The starting design, a 66-residue minibinder, lay with two helices against an EAL domain-containing protein from Burkholderiaceae. All structures were predicted, and every binding outcome was inferred from them, not measured.

Target: MINHSVSELLELASSHPQLAGALQASGDGVEAHAHGVGMSSEYLAIYDLASYASAAPAMSGVGEFGDEVGFEAKLRVRDEATGKILSLADLFATLRDDQQIVSLDRLARTLHAINFFGTHRNGLLFLNVHERLLKSVRYDHGRYFSLVLLSFGLNPGRIVIEIPEAASAHKTFLGYLTKSYQSYGFKVAGNLSNAGQIIAAADSRLDFVKIDTSAAIRDSMVKPLVGYANRLKVPLIFKRIRDEAQFRVLRQYDVRYVEGEYLSTLAADSPGPHDLSEWL

Starting design: MTIEEYERIVMKETMKIIQILFELEDDPNLSKEEKKLVEKARKKAIKIYEELDEIFEKLKKLEAER

Predicted complex (target, then binder):
Amino acid sequence: MINHSVSELLELASSHPQLAGALQASGDGVEAHAHGVGMSSEYLAIYDLASYASAAPAMSGVGEFGDEVGFEAKLRVRDEATGKILSLADLFATLRDDQQIVSLDRLARTLHAINFFGTHRNGLLFLNVHERLLKSVRYDHGRYFSLVLLSFGLNPGRIVIEIPEAASAHKTFLGYLTKSYQSYGFKVAGNLSNAGQIIAAADSRLDFVKIDTSAAIRDSMVKPLVGYANRLKVPLIFKRIRDEAQFRVLRQYDVRYVEGEYLSTLAADSPGPHDLSEWL
Amino acid sequence: MTIEEYERIVMKETMKIIQILFELEDDPNLSKEEKKLVEKARKKAIKIYEELDEIFEKLKKLEAER
């Protein structure tokens, strides 16, 4: 299936009142502008290490650390008055009510989808949803975004909605959110903090679970968590790998799915055949 | 059942049809001609989904006016 280009998706987005005028072409992609900030997309690869030792990657969808299962979108925020880069926490602290947060969160997800699918990236797109959006939308979570994606001819089944830790800590709410988003065609990942939450979430039938690598190592839970995920047949992603020592621990326990800035830094230190010369 | 309850069922069931059509469209055993037929069906199903959304918004408004 061939997706529309960035320019085609941007044109389709202009027909949606909540998106109209907020999205603009920028280079080969799109930026969003709202509430005095400029917003752009960055992507962090999620790898399946099962293919790492067996592949010499030169193929689409296969990165330096094996198959690229998907990418987590990261919002880069710039204050337009000062030019300074803002954290997401700083941005959301300046918004006055839940309607503004919902509007901005929806705009960010659409921005990421246009940049991801319009440039024909492979794999799944992982998108964060703000906790206040989850609490302020009363029911039918996922319906709005499904309508936007379908109007673009995009398949919601290529998107993984990441439920934040604060919402994932509430088993009943997590169960409801997972069922609702899945009913609208999305996959769902839960950001969980420990093995008890993974076991408690079994009935929710999450498509993925994400666990902080530092926490898992500190608590000596890497091996048990892999065992629980295998028994529950749910993919477990170890996120925020920070250094080689953590990566080596994960490798010792045959961890499959990984994400983190360490992997992005190492990939940059082994550049493709273009472009160390572009500094000039 | 309320209009809202019918809406939730209808929208979610229509989404299931759309998802099945996306899966069929990506089946590697389909010819190019067969994929075009599935694409046509998927586009029609999406249009139905969009129209149902509009219809249920109108129905809910009329219900509230009773």
């Amino acid at each position: 299936m061939i997706n529309h280009s960035v320019s085609e998706l941007l044109e389709l987005a202009s027909s949606h009142p909540q998106l109209a005028g907020a999205l603009q072409a920028s280079g080969d992609g799109v930026e969003a502008h709202a509430h005095g900030v400029g917003m752009s997309s960055e992507y962090l690869a999620i790898y399946d290490l099962a293919s790492y030792a067996s592949a010499a990657p030169a193929m689409s969808g296969v990165g330096e650390f094996g198959d690229e299962v998907g990418f987590e979108a990261k919002l880069r925020v710039r204050d337009e008055a000062t030019g300074k880069i803002l954290s997401l926490a700083d941005l959301f602290a300046t918004l006055r009510d839940d309607q503004q947060i919902v509007s901005l969160d929806r705009l960010a997800r659409t921005l990421h989808a246009i940049n991801f699918f319009g440039t024909h990236r492979n794999g799944l797109l992982f998108l964060n949803v703000h906790e206040r959006l989850l609490k302020s939308v009363r029911y039918d979570h996922g319906r709005y975004f499904s309508l936007v994606l379908l109007s673009f001819g995009l398949n919601p089944g290529r998107i993984v909605i990441e439920i934040p830790e604060a919402a994932s800590a509430h088993k009943t709410f997590l169960g409801y959110l997972t069922k609702s988003y899945q009913s609208y065609g999305f996959k769902v990942a839960g950001n969980l903090s420990n093995a008890g939450q993974i076991i408690a979430a079994a009935d929710s039938r999450l498509d993925f679970v994400k666990i902080d690598t530092s926490a898992a190592i500190r608590d000596s839970m890497v091996k048990p968590l892999v065992g629980y995920a295998n028994r529950l047949k749910v993919p477990l992603i170890f996120k925020r790998i920070r250094d080689e020592a953590q990566f080596r621990v994960l490798r010792q326990y045959d961890v499959r799915y990984v994400e983190g800035e360490y992997l992005s830094t190492l990939a940059a230190d082994s550049p493709g055949p273009h472009d160390l010369s572009e500094w000039l | 059942m309320t209009i809202e309850e019918y809406e939730r069922i209808v929208m979610k069931e229509t989404m299931k049809i759309i998802q099945i059509l996306f899966e069929l469209e990506d089946d590697p055993n389909l010819s190019k001609e067969e994929k075009k037929l599935v694409e046509k069906a998927r586009k029609k199903a999406i249009k139905i989904y969009e129209e149902l959304d509009e219809i249920f918004e109108k129905l809910k408004k009329l219900e509230a006016e009773r």

Binder helix 1 ran from target Tyr139 and Asp140, past Tyr184, to the loop holding Asn155. Helix 2 covered the target helix carrying Arg143, Leu147 and Leu150. Below, residues numbered above 66 always belong to the target, and the rest belong to the binder unless stated otherwise.

The first variant, p.Gln19Asn, shortened a helix 1 side chain that hydrogen-bonded to Asn155 and rested on Gly185. It was strongly disfavored by the calculation. Asn19 only grazed these residues, suggesting that the amide needed glutamine's extra methylene to reach its partner.

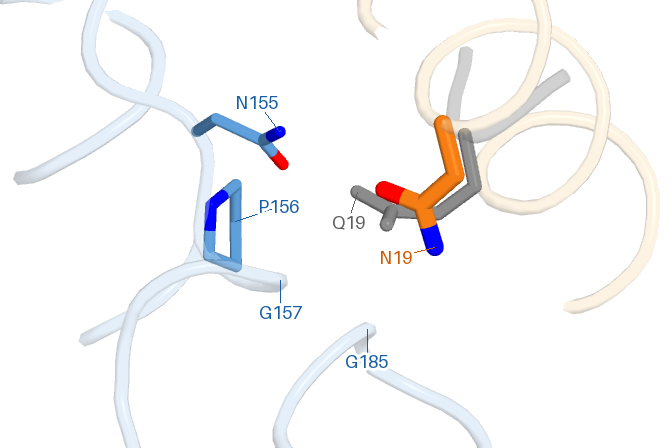
p.Gln19Asn near target Asn155 and Gly185, with the old side chain gray, the new one orange and target residues blue. Each close-up shows one of several predicted models, with close polar atoms joined by dashes; some don't hold up in repeat predictions, and the text doesn't count them.

Next, p.Glu4Ile, p.Arg8Asn and p.Met11Trp replaced helix 1 residues touching Tyr139, Asp140 and Arg143, respectively. The modelled interaction got weaker. Trp11 reached Leu147 and Tyr184, but positions 4 and 8 disengaged, losing a hydrogen bond to Tyr139. The added aromatic packing may not have covered those losses.

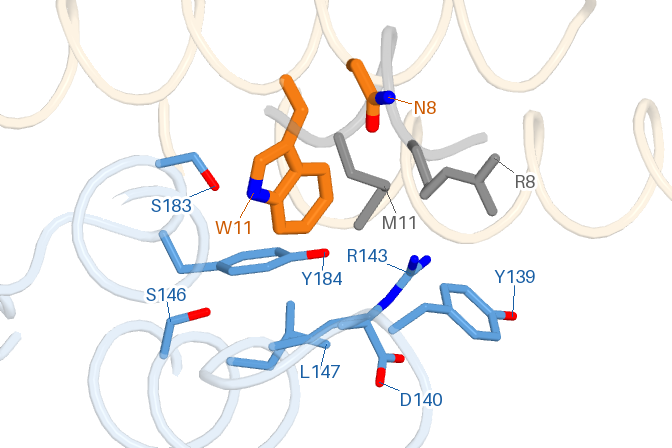
p.Met11Trp and p.Arg8Asn near target Asp140, Arg143, Leu147 and Tyr184.

The mutation p.Lys12Pro removed a helix 1 lysine that formed a salt bridge with Asp140 and lay against Ser183 and Tyr184. It was predicted to be advantageous and became the current lead. Pro12 kept the packing without the salt bridge. Proline usually strains a helix, but its compact ring may have suited this spot.

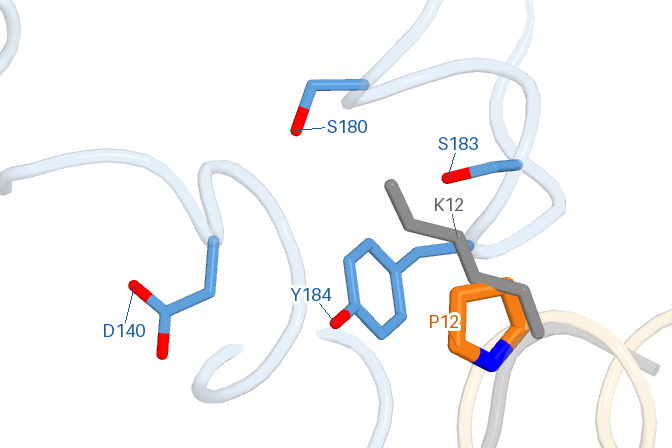
p.Lys12Pro near target Asp140, Ser183 and Tyr184.

On helix 2, p.Tyr49Asn was paired with p.Glu50Asp. Tyr49 had hydrogen-bonded to Ser146 and covered Leu147 and Leu150, while Glu50 hardly reached the target. The variant was expected to be a much weaker binder. It could not be placed reliably; loss of aromatic cover over the leucines was a plausible cause, though neither mutation was tried alone.

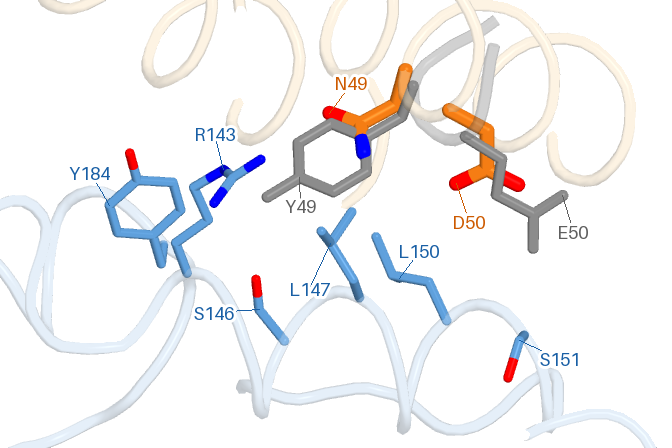
p.Tyr49Asn and p.Glu50Asp near target Ser146, Leu147 and Leu150.

The pair p.Pro12Lys and p.Gln19Lys replaced the proline on Ser183 and Tyr184 and the glutamine bonded to Asn155. The calculation disfavored it. Lys12 regained its salt bridge to Asp140, but Lys19 found no lasting partner. Losing either the proline or the amide could have contributed.

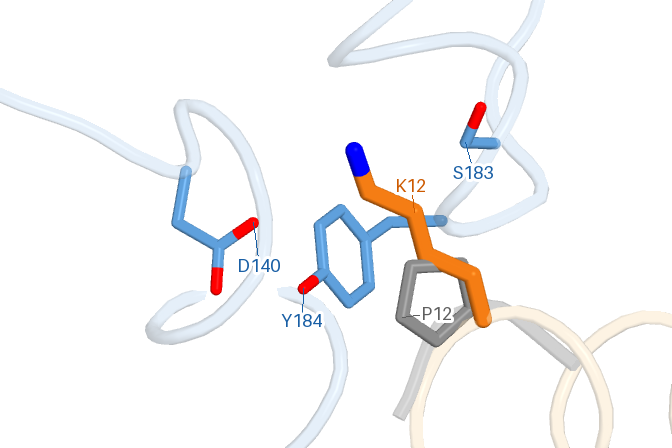
p.Pro12Lys near target Asp140, Ser183 and Tyr184.

The same reversion, p.Pro12Lys, was then combined with p.Glu50Ile, where glutamate had skimmed Leu147, Leu150 and Ser151. The modelled interaction got stronger, and both mutations entered the current lead. Both new side chains made only glancing contact, and Glu7 lost its salt bridge to Arg143, so the contacts did not explain the gain. Isoleucine may have suited the nearby leucines better than a carboxylate.

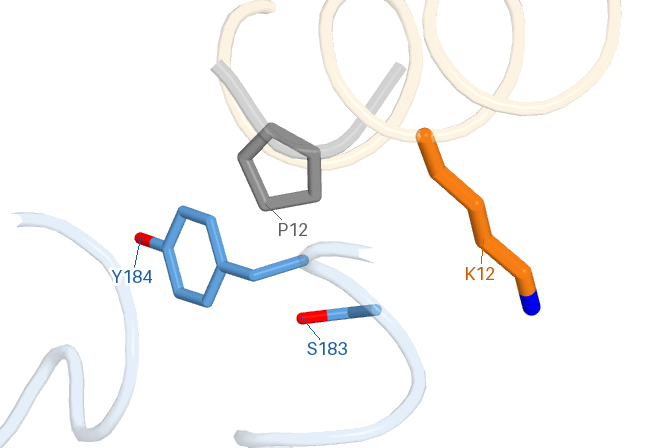
p.Pro12Lys near target Ser183 and Tyr184.

With p.Asp53Trp, helix 2 exchanged an aspartate that touched Leu147 and formed a salt bridge with Arg143. This was expected to hurt. Trp53 lay against both residues but could not pair with the arginine's charge, which probably mattered more than added bulk.

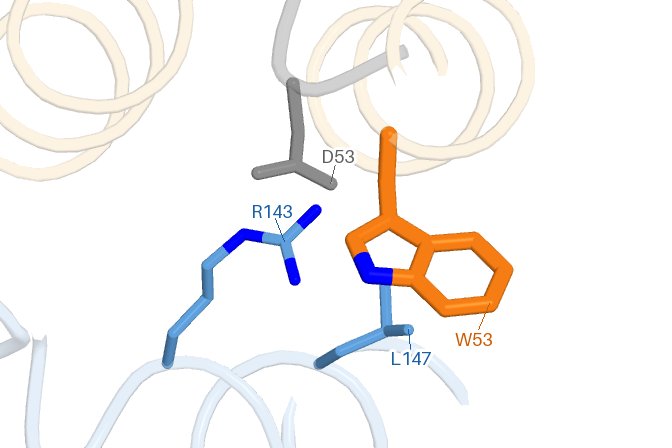
p.Asp53Trp near target Arg143 and Leu147.

In helix 1, p.Phe22His changed the ring resting on the loop of Gly153, Leu154 and Asn155. It was predicted to be damaging. His22 retained only Asn155, suggesting that a smaller, more polar ring covered the loop less well.

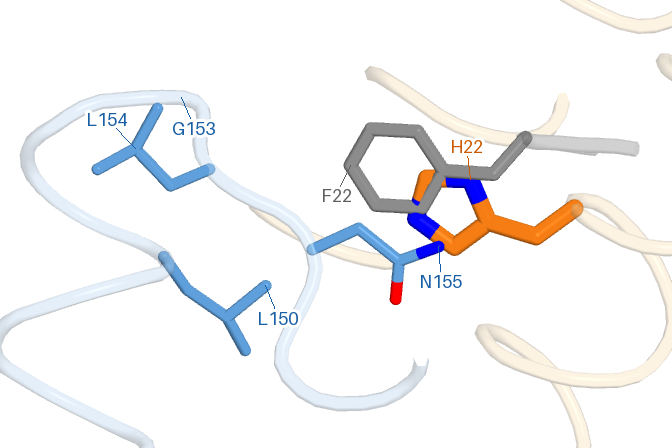
p.Phe22His near target Gly153, Leu154 and Asn155.

Another variant combined p.Glu25Ile, p.Asp26Trp and p.Ile46Met. Glu25 had no stable contact, Asp26 hydrogen-bonded to the backbone of target Met1, and Ile46 sat on Leu150. A weaker binder was expected. Met46 kept Leu150 and added Gly153, but neither Ile25 nor Trp26 engaged. The lost hydrogen bond may have contributed, as may Phe22 slipping off Leu154.

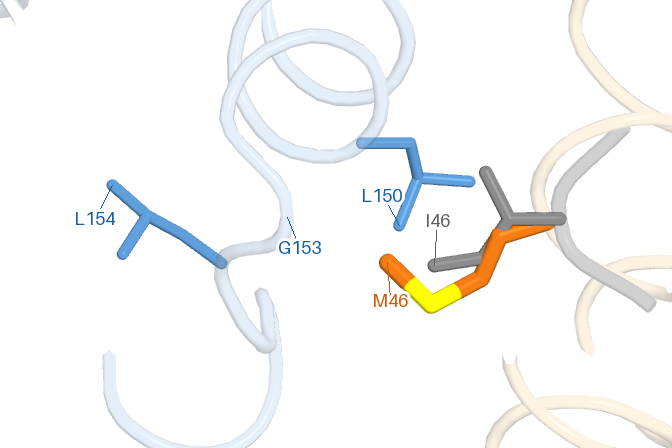
p.Ile46Met near target Leu150, Gly153 and Leu154.

The mutation p.Glu57Gln neutralized a helix 2 residue that lay against Arg143 in a salt bridge. It was favored by the calculation and joined the current lead. Gln57 still touched Arg143, and Lys12 settled onto Ser183. With Asp53 already pairing with the arginine, a second acid may have been unnecessary, though the contacts gave no clear cause.

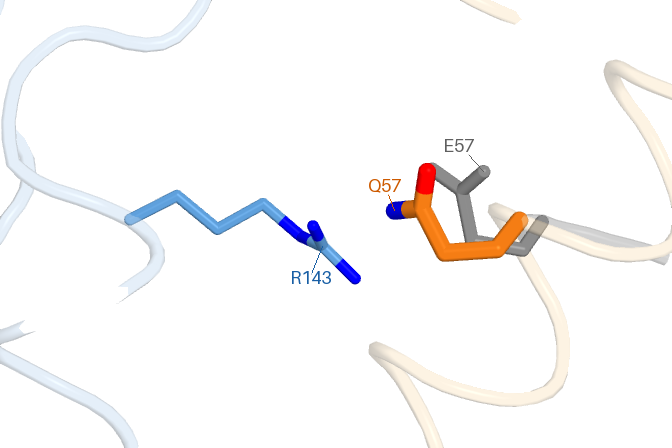
p.Glu57Gln beside target Arg143.

On helix 1, p.Lys12Pro, p.Ile18Val and p.Glu23Asp came together. Lys12 had touched Ser183 and Ile18 had touched Leu150, while Glu23 had no regular partner. The set was expected to help and was carried into the current lead. Pro12 kept Ser183, Val18 drew back from Leu150, and Asp23 stayed free. Proline's earlier result made it a plausible contributor, but its share here was not isolated.

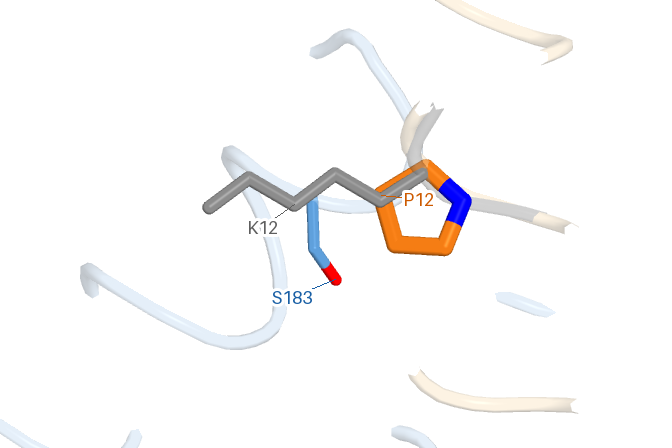
p.Lys12Pro beside target Ser183.

Then p.Pro12Met and p.Ile46Leu altered residues resting on Ser183 and Leu150, respectively. The modelled interaction got much weaker. Leu46 still met Leu150, but Met12 left the surface and Met15 lost Leu150 and Pro156. Either mutation might have shifted how helix 1 sat.

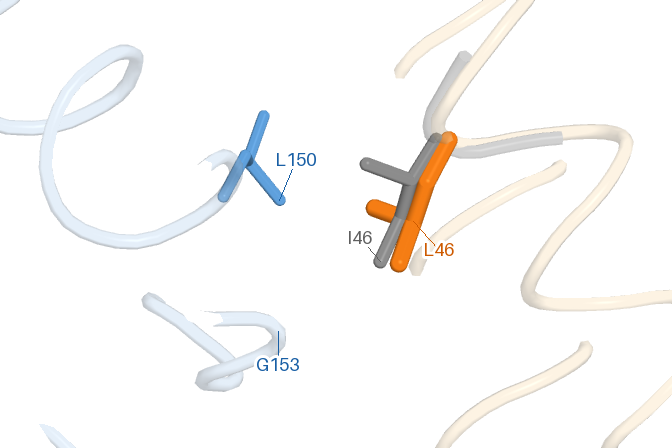
p.Ile46Leu near target Leu150 and Gly153.

The set p.Phe22Ser, p.Glu25Leu and p.Gln57Trp changed residues lying on the Gly153–Asn155 loop, target Met1 and Arg143, respectively. It was predicted to be highly damaging. Ser22 reached only Asn155, Leu25 stayed on target Met1, and Trp57 merely brushed Arg143. Met15 also lost Pro156 and Gln19 lost Gly185, possibly because removing the phenyl ring loosened neighboring contacts.

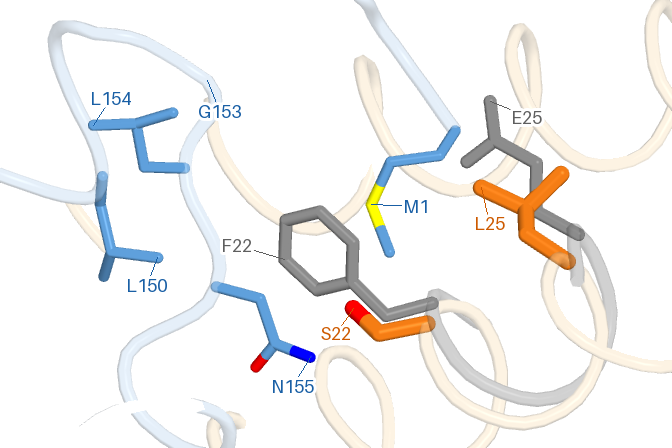
p.Phe22Ser and p.Glu25Leu near target Met1, Gly153, Leu154 and Asn155.

With p.Met15Gln, an amide replaced the helix 1 methionine nestled among Leu150, Pro156, Tyr184 and Gly185. The variant was expected to be a weaker binder. Gln15 hydrogen-bonded to Ser146 and the Tyr184 backbone but gave up Leu150 and Pro156. The new bonds apparently did not repay the lost nonpolar packing.

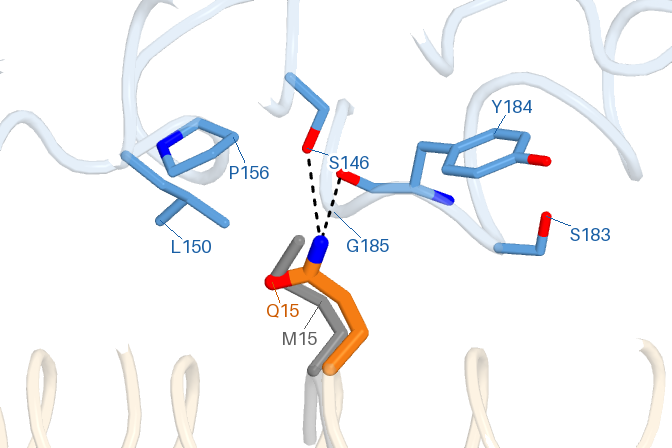
p.Met15Gln near target Ser146, Leu150, Pro156 and Tyr184.

The mutation p.Phe22Arg put a charged chain in place of the ring on the Gly153–Asn155 loop. The calculation strongly disfavored it. Arg22 hydrogen-bonded to Asn155 but left Gly153 and Leu154, while Gln19 lost its bonds to Asn155 and the Gly185 backbone. Like histidine and serine, arginine seemed to cover the loop poorly, and it may also have competed with Gln19.

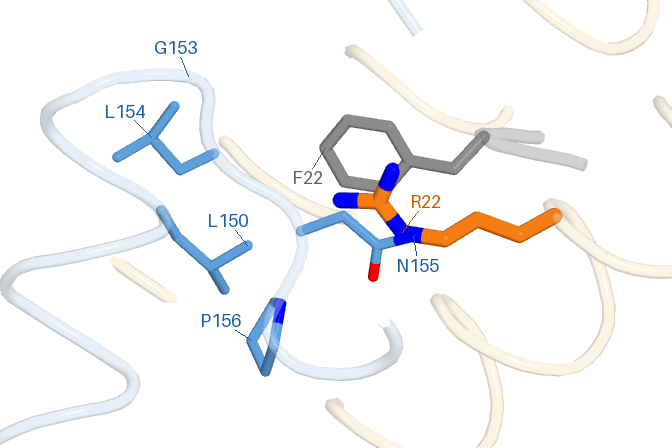
p.Phe22Arg near target Gly153, Leu154, Asn155 and Pro156.

In p.Asp26Ala, a helix 1 side chain touching target Met1 was trimmed. This was predicted to be tolerated, with essentially no change, and the current lead was retained. Ala26 made no persistent contact while Glu25 picked up target Ile2, suggesting an adaptable edge of the interface.

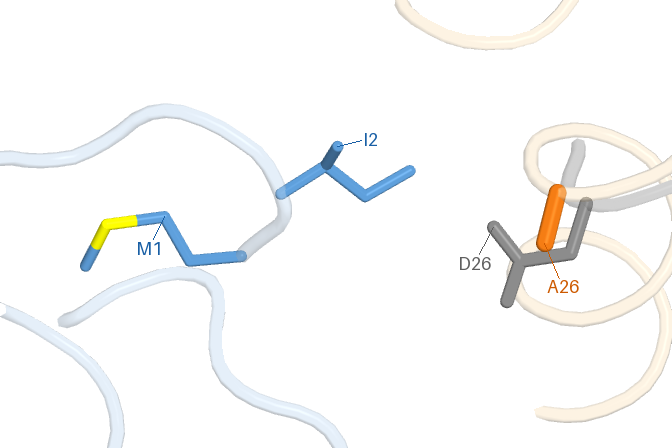
p.Asp26Ala near target Met1 and Ile2.

The best design overall carried p.Lys12Pro, p.Ile18Val, p.Glu23Asp, p.Glu50Ile and p.Glu57Gln. It was expected to be a much stronger binder than the start, and its interface was modelled with confidence.

Final design: MTIEEYERIVMPETMKIVQILFDLEDDPNLSKEEKKLVEKARKKAIKIYIELDEIFQKLKKLEAER

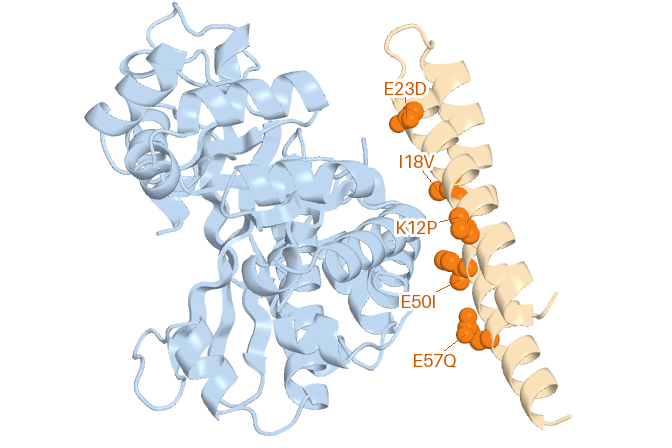
The final complex, with the target pale blue, the binder pale orange and side chains that differ from the start as orange spheres.

Overall, the predictions favored nonpolar cover around target Leu147 and Leu150, supplied by binder Met15, Ile46, Tyr49 and Ile50, with Phe22 spread over the neighboring loop. The favored polar contacts were specific: Gln19 was long enough to bond to Asn155 and the Gly185 backbone, and Asp53 paired with Arg143 beside a neutral Gln57. Compact proline suited position 12, against Ser183, whereas the Asp26 side chain was dispensable.

The predictions argued against polar replacements at positions 15 and 22, a shorter amide at 19 and tryptophan at 53. Less directly, from combined mutations, they also argued against replacing Ile46 or Tyr49. Extra hydrogen bonds were not favored when they came at the cost of nonpolar packing.